Scientist: A histidine on one of the target's helices sits among several nanobody side chains. The target is a bacterial DUF4258 domain-containing protein, and both chains are numbered sequentially, without an antibody numbering scheme.

Target: MEIIYRQHAIKRMHERGISEEEIEQAIASGAVIENYPNDTPFASALLLGMAGARAIHVVFADDFQDDIRIIITVYVPDCTIWNEDLKTRRQI

Starting nanobody: EVQLQASGGGLVQAGGSLRLSCAASRSIGYYYINGWYRQAPGKQRELVASISRKGNTYYPDSVKGRFAISRDNAENTVYLQMNSLKPEDTAVYYCNTADFSGRQFWGQGTQVTVSS

The predicted pose of the binder on its target:
């Protein structure tokens, strides 16, 4: 499976010092925590994983026809938005 | 720890080109993301190009299509090719890199001046 990166993801990776290898590690050992089946052109998902010692969120979509994974964005979860498990959003 | 030295700046007329170089004290492709920032007087430093370890690139819209970042691992050097230069590109240009723990390392800046 080929992995490609959207421009926004590359910018975030540079800003946070996150490498492609760390994104791949996070996806391999992490867990999907939300699904966005209505996203276009492909359904996307939010994954929680580890980049070294840092917990990160990765938004990605799979194009199964071309066997491509698209990294849409990456970020360090904001504790004001996410509960301590980094999997559920805080109540408003 | 990596040390970075930027060079290649200078005075150029609008529409011209410059190639900036950033020499590194150790391998730049190994676990590092490399980038170029610029800072004009009175403005904040802004990212104008980055290249990841696997070669994925980023450019903001203000320079996309005019600037190209590249890397020569054998020379431990990162380049910024700047084409179709505009007076608005006048700034001090800094190269930087990040290790896989997120620590940033910065070079000395090189002045680029684009006259009309």

What surrounds that histidine?

Colleague: The structures here are computed, so every effect on binding is a prediction, not a measurement. The target's His14 meets the binder's Ile33, Tyr37, Leu47, Ser50 and Asn96. The binder's CDR2 also reaches the target's Gln7, Ile10 and Lys11, and an acidic patch of Glu20, Glu21 and Glu24.

Scientist: How does G35P affect the favourability of binding?

Colleague: It is predicted to go down. Gly35 in CDR1 only grazes the target's His14, and the variant has no reliable pose. Proline may distort the backbone beside that histidine.

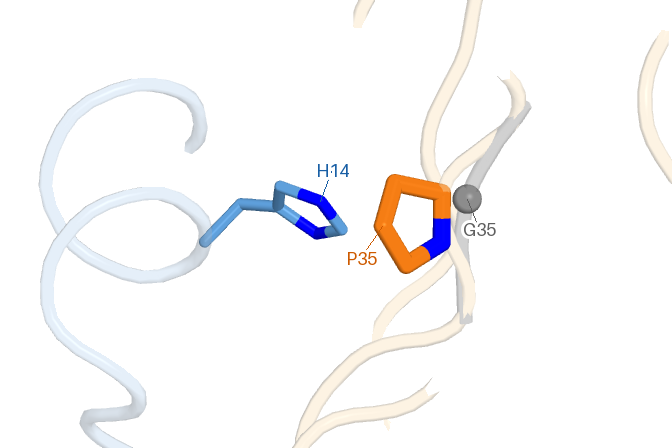
G35P near the target's His14, with the old side chain gray, the new one orange and target residues blue. In every panel, a dashed line is a polar contact in that particular model; the text goes by what most predictions agree on, which may be fewer bonds.

Scientist: Does binding rise after Q104S?

Colleague: No, predicted binding falls. Gln104 in CDR3 brushes the target's His14 and Glu15, and with serine the binding position becomes uncertain. Such faint contacts don't explain the loss.

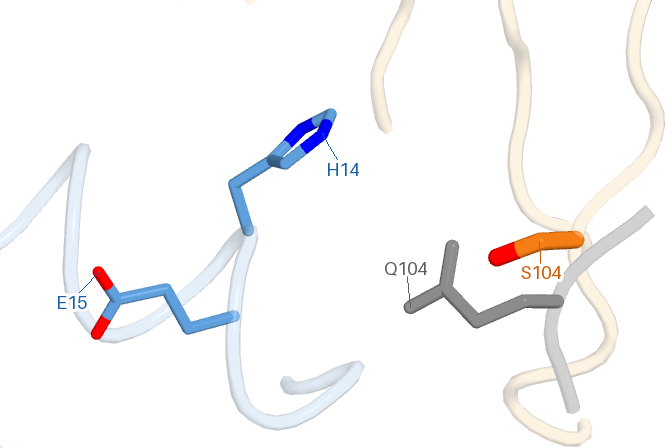
Q104S with the target's His14 and Glu15.

Scientist: With K54E+A98I, does the binder hold on any differently?

Colleague: Yes, it is expected to lose hold. Lys54 in CDR2 lies against the target's Glu20 and forms a salt bridge with Glu24, while Ala98 in CDR3 skims Gly17. No dependable pose emerges. An acid facing acids is a likely cause, though the isoleucine could contribute.

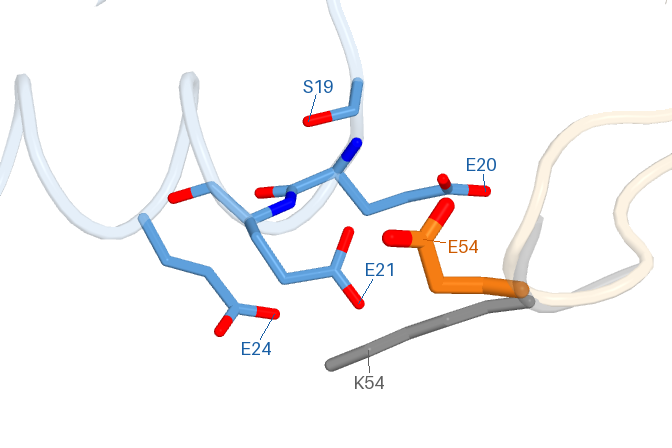
K54E with the target's Glu20, Glu21 and Glu24.

Scientist: What does R53Y+F100W do to binding?

Colleague: It lowers it in the prediction. Arg53 in CDR2 pairs with the target's Glu21, and Phe100 in CDR3 lightly touches the target's Gly17, Glu22 and Arg54. The variant's placement is unclear. Lost charge pairing or tryptophan's bulk could be responsible.

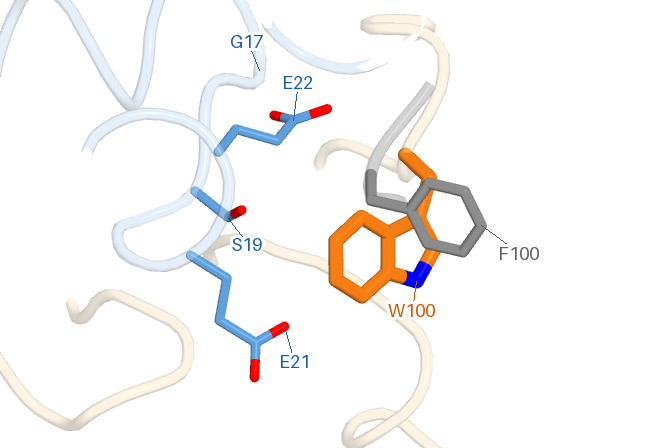
F100W with the target's Gly17, Ser19, Glu21 and Glu22.

Scientist: Is binding stronger after S50R+T57K?

Colleague: No, it is modelled as weaker. In CDR2, Ser50 rests against the target's His14, and Thr57 makes a backbone hydrogen bond with Gln7. The variant finds no settled pose. Arginine may crowd the histidine, but these swaps aren't separated.

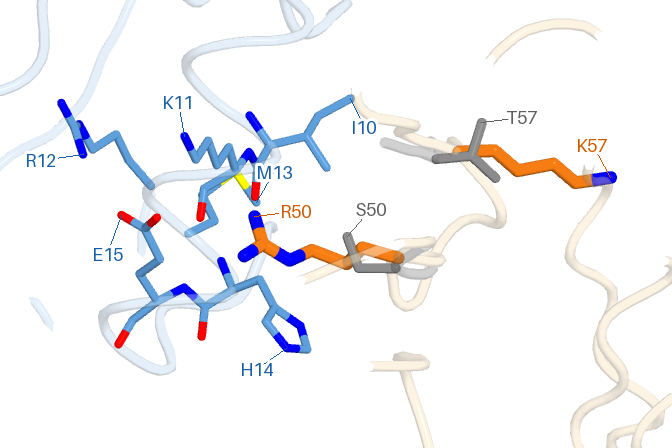
S50R+T57K with the target's Ile10, Lys11 and His14.

Scientist: Does Y58H change the grip?

Colleague: Yes, the predicted grip loosens. Tyr58 in CDR2 lies across the target's Gln7, Ile10 and Lys11. Histidine yields no trustworthy pose, perhaps because its smaller, more polar ring covers that surface poorly.

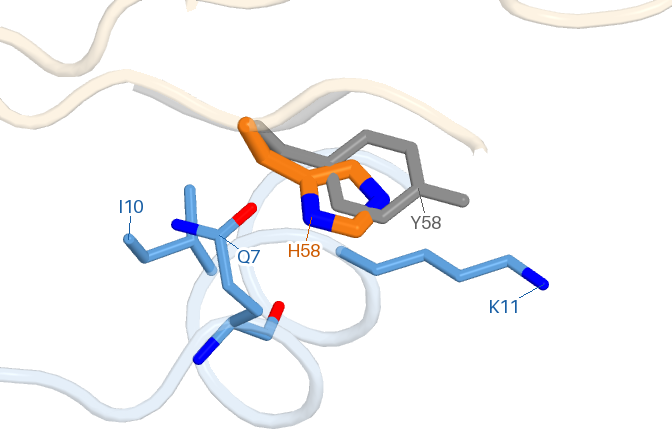
Y58H with the target's Gln7, Ile10 and Lys11.

Scientist: How favourable is binding with I33V+S52N?

Colleague: Less favourable, as computed. Ile33 in CDR1 contacts the target's Met13 and His14, and Ser52 in CDR2 hydrogen-bonds to Glu20. The variant cannot be placed reliably. Valine gives up packing surface and asparagine changes the hydrogen bond's reach, so either might matter.

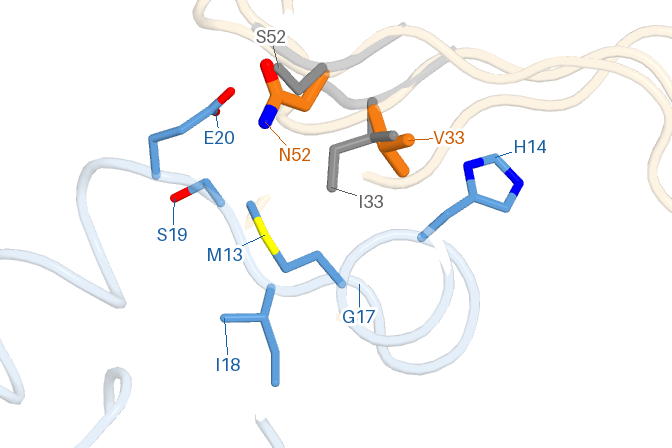
I33V+S52N with the target's Met13, His14 and Glu20.

Scientist: Does binding go up after G102R?

Colleague: Yes, it is predicted to rise. Gly102 in CDR3 only skirts the target's Arg16, Gly17 and Arg54. The new arginine packs against the target's Arg54, and the binder's Phe100 gains contact with the target's Ser19. The added packing seems to outweigh having like charges close together. This variant becomes the parent.

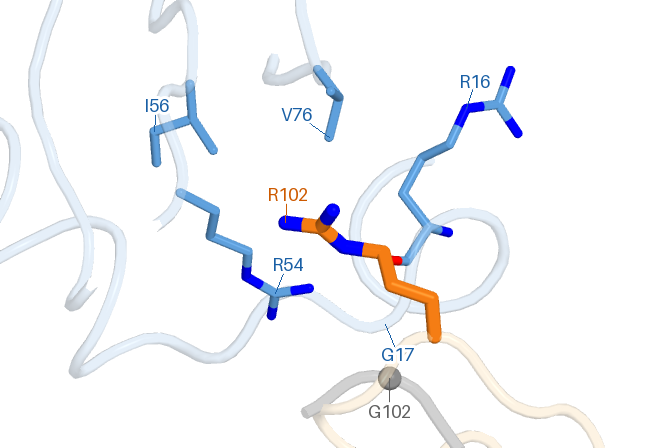
G102R with the target's Arg16, Gly17 and Arg54.

Scientist: Does R53Y+K54Y hold the target any differently?

Colleague: Yes, it is predicted to hold far less well. The parent's Arg53 and Lys54 form salt bridges with the target's Glu21 and Glu24, respectively. With tyrosines, no clear pose remains. Neutral rings probably cannot replace positive charge at this acidic patch.

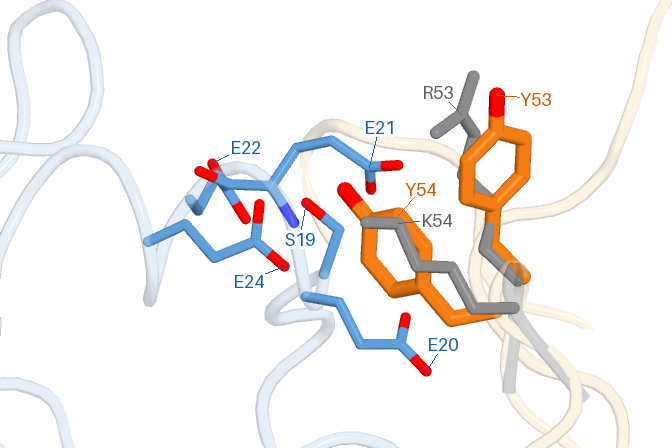
R53Y+K54Y with the target's Glu20, Glu21 and Glu24.

Scientist: How is binding affected by N34V+K54R?

Colleague: Its computed favourability goes up. Position 34 in CDR1 grazes the target's His14 with either residue. The binder's new Arg54 keeps lysine's salt bridge to the target's Glu24 and adds one to Glu21, while its Ile33 loses contact with the target's Gly17. Arginine's broad charged tip plausibly suits the clustered acids, although valine may help too. Both swaps carry forward.

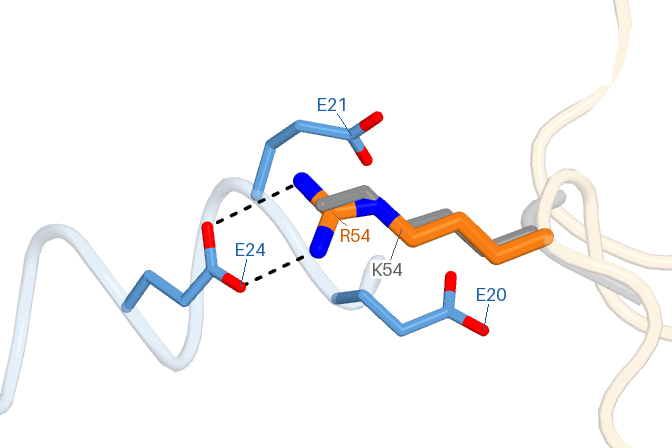
K54R with the target's Glu20, Glu21 and Glu24.

Scientist: Does binding rise after Y32I+S50R?

Colleague: No, it falls sharply in the model. Tyr32 in CDR1 rests on the target's Ser19, and the parent's Ser50 both touches and hydrogen-bonds to His14. The variant has no credible pose. Crowding by Arg50 is again plausible, but losing the tyrosine could also hurt.

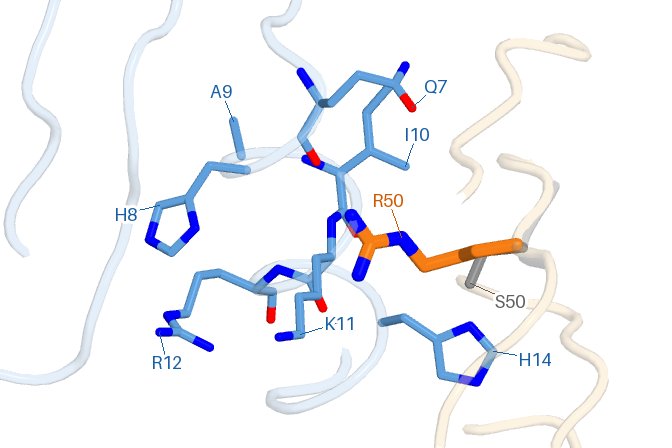
S50R with the target's Ile10, Lys11 and His14.

Scientist: Does the hold change with R53P+Y58W?

Colleague: Yes, it is expected to weaken. Position 53 makes only faint contacts before and after, and tryptophan covers the same target residues as Tyr58. The binder's Ile33 regains the target's Gly17, but its Arg54 loses the salt bridge to Glu21, and its Tyr59 loses a backbone hydrogen bond with Gln7. Either swap may shift CDR2.

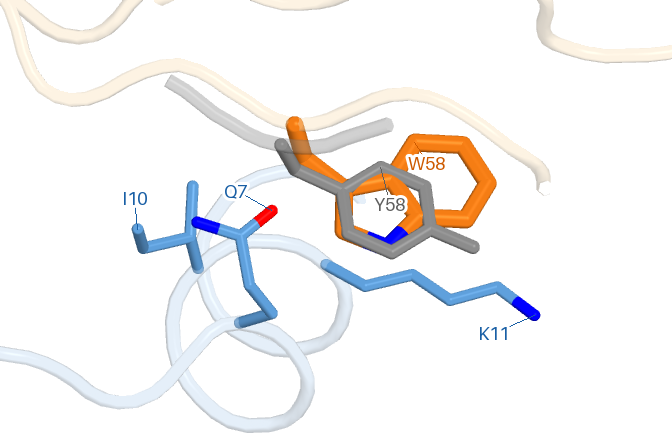
Y58W with the target's Gln7, Ile10 and Lys11.

Scientist: What happens to binding with I33D?

Colleague: It is predicted to become much less favourable. Ile33 sits against the target's Met13 and His14, and aspartate leaves the pose unresolved. Burying a negative charge there, near an already acidic patch, is probably costly.

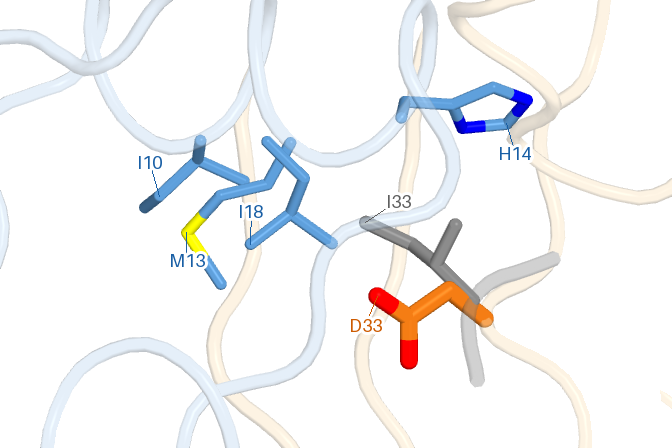
I33D with the target's Ile10, Met13, His14 and Ile18.

Scientist: Does binding increase after Y58L?

Colleague: No, modelled binding drops steeply. Tyrosine's contacts with the target's Gln7, Ile10 and Lys11 give way to an uncertain pose. Together with the histidine result, this suggests that the surface needs a broad aromatic ring.

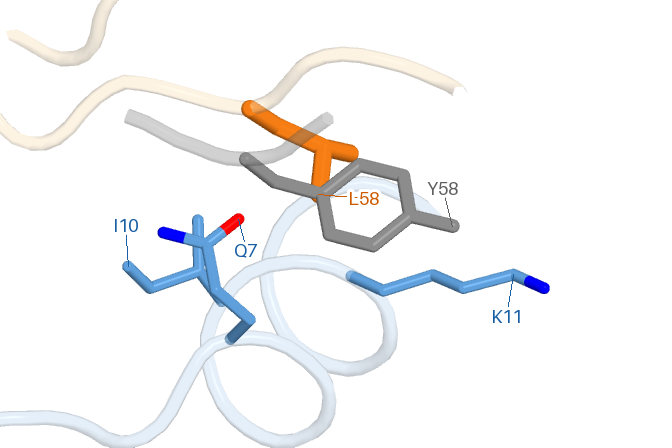
Y58L with the target's Gln7, Ile10 and Lys11.

Scientist: With I33N+S52T, does the binder hold on differently?

Colleague: Yes, it is predicted to hold on better. Asn33 keeps isoleucine's contact with the target's His14 and hydrogen-bonds to the backbone of Met13 and Ile18. Thr52 retains serine's hydrogen bond to the target's Glu20 and adds packing, and the binder's Arg54 gains a backbone hydrogen bond with Glu20. Unlike aspartate, asparagine is neutral and can donate hydrogen bonds, which may suit this spot. The credit can't be divided, and both swaps enter the parent.

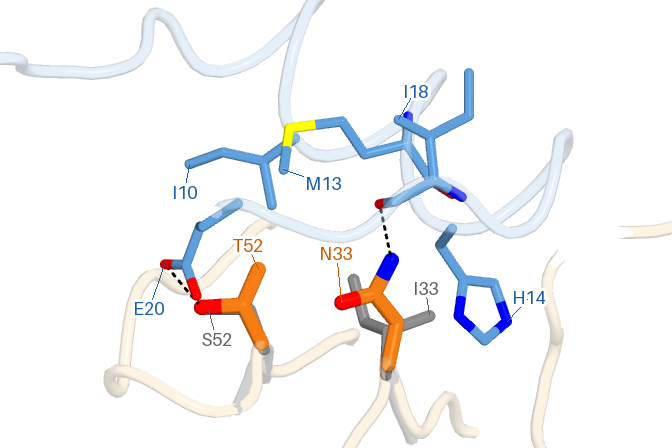
I33N+S52T with the target's Met13, His14, Ile18 and Glu20.

Scientist: How does A98L+D99Y affect binding?

Colleague: Predicted favourability goes down a long way. In CDR3, Ala98 brushes the target's His14 and Gly17, and Asp99 brushes Arg16 and Gly17. The variant has no reliable placement, and these light contacts don't show why.

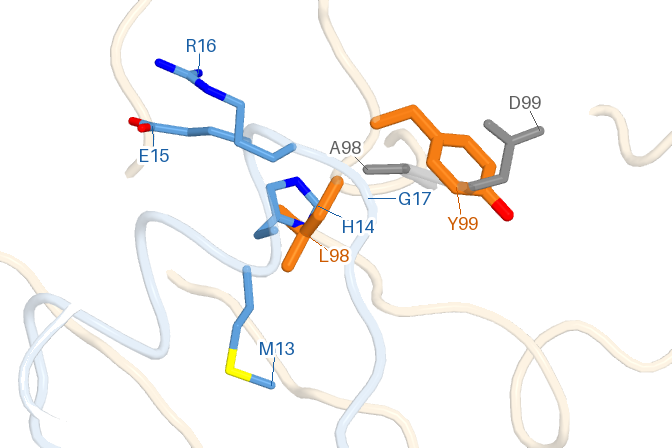
A98L+D99Y with the target's His14, Arg16 and Gly17.

Scientist: Does binding rise after A98Y+F100Q?

Colleague: Yes, computed binding rises. Where alanine made only glancing contact, Tyr98 packs on the target's Gly17 and hydrogen-bonds to the backbone of His14 and Glu15. Gln100 has no lasting contact, giving up phenylalanine's packing on the target's Glu22 and backbone hydrogen bond with the target's Arg54. The binder's Asn33 also loses its bond to the target's Met13. Tyrosine's ring and hydroxyl may outweigh those losses, though the swap isn't tested alone. Both swaps are kept.

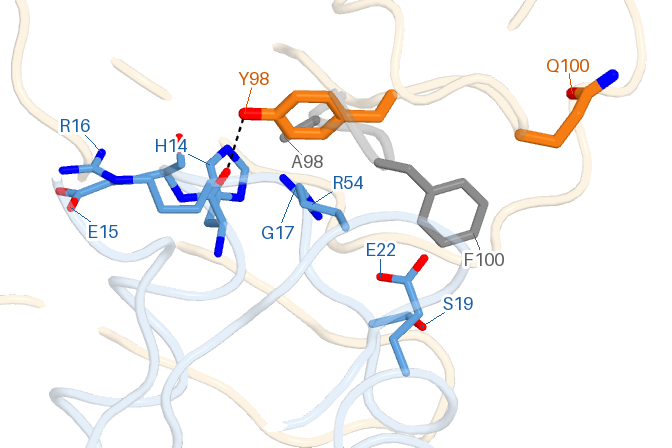
A98Y+F100Q with the target's His14, Glu15, Gly17, Glu22 and Arg54.

Scientist: Which design comes out best overall?

Colleague: That last variant, which carries N33 and the other retained changes as I33N+N34V+S52T+K54R+A98Y+F100Q+G102R. It is predicted to bind far better than the start, with a confidently modelled interface.

Final nanobody: EVQLQASGGGLVQAGGSLRLSCAASRSIGYYYNVGWYRQAPGKQRELVASITRRGNTYYPDSVKGRFAISRDNAENTVYLQMNSLKPEDTAVYYCNTYDQSRRQFWGQGTQVTVSS

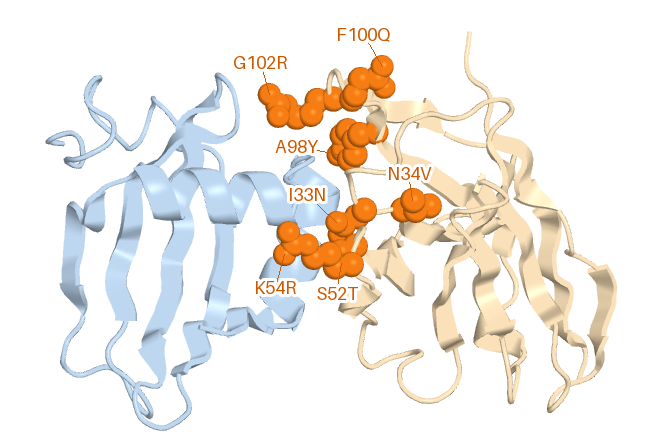
The final complex, with the target pale blue, the binder pale orange and side chains that differ from the start as orange spheres.

Scientist: So what does this target want from a binder?

Colleague: The predictions favour a close fit around the target's His14, with the binder's Tyr37 and Leu47 packing on it, and Ser50 and Asn96 supplying hydrogen bonds. Neutral side chains that can bond to the target's backbone suit positions 33 and 98. In the final model, Asn33 reaches the backbone of the target's Ile10, and Tyr98 that of His14 and Glu15.

For the target's acids, they favour the binder's Thr52 and Asn56 hydrogen-bonding to Glu20, its Arg53 pairing with Glu21, and its Arg54 with Glu21 and Glu24. The target's Glu22 takes a hydrogen bond from the binder's Tyr32 and, in the final model, a salt bridge from Arg102. Tyrosine is preferred at binder position 58, covering the target's Gln7, Ile10 and Lys11, with its neighbours Thr57 and Tyr59 making backbone hydrogen bonds with Gln7.

On the binder, the predictions argue against aspartate at 33, proline at 35, serine at 104, and histidine or leucine at 58. Less firmly, since the evidence comes from paired swaps, they discourage arginine at 50 and removing positive charge from 53 and 54.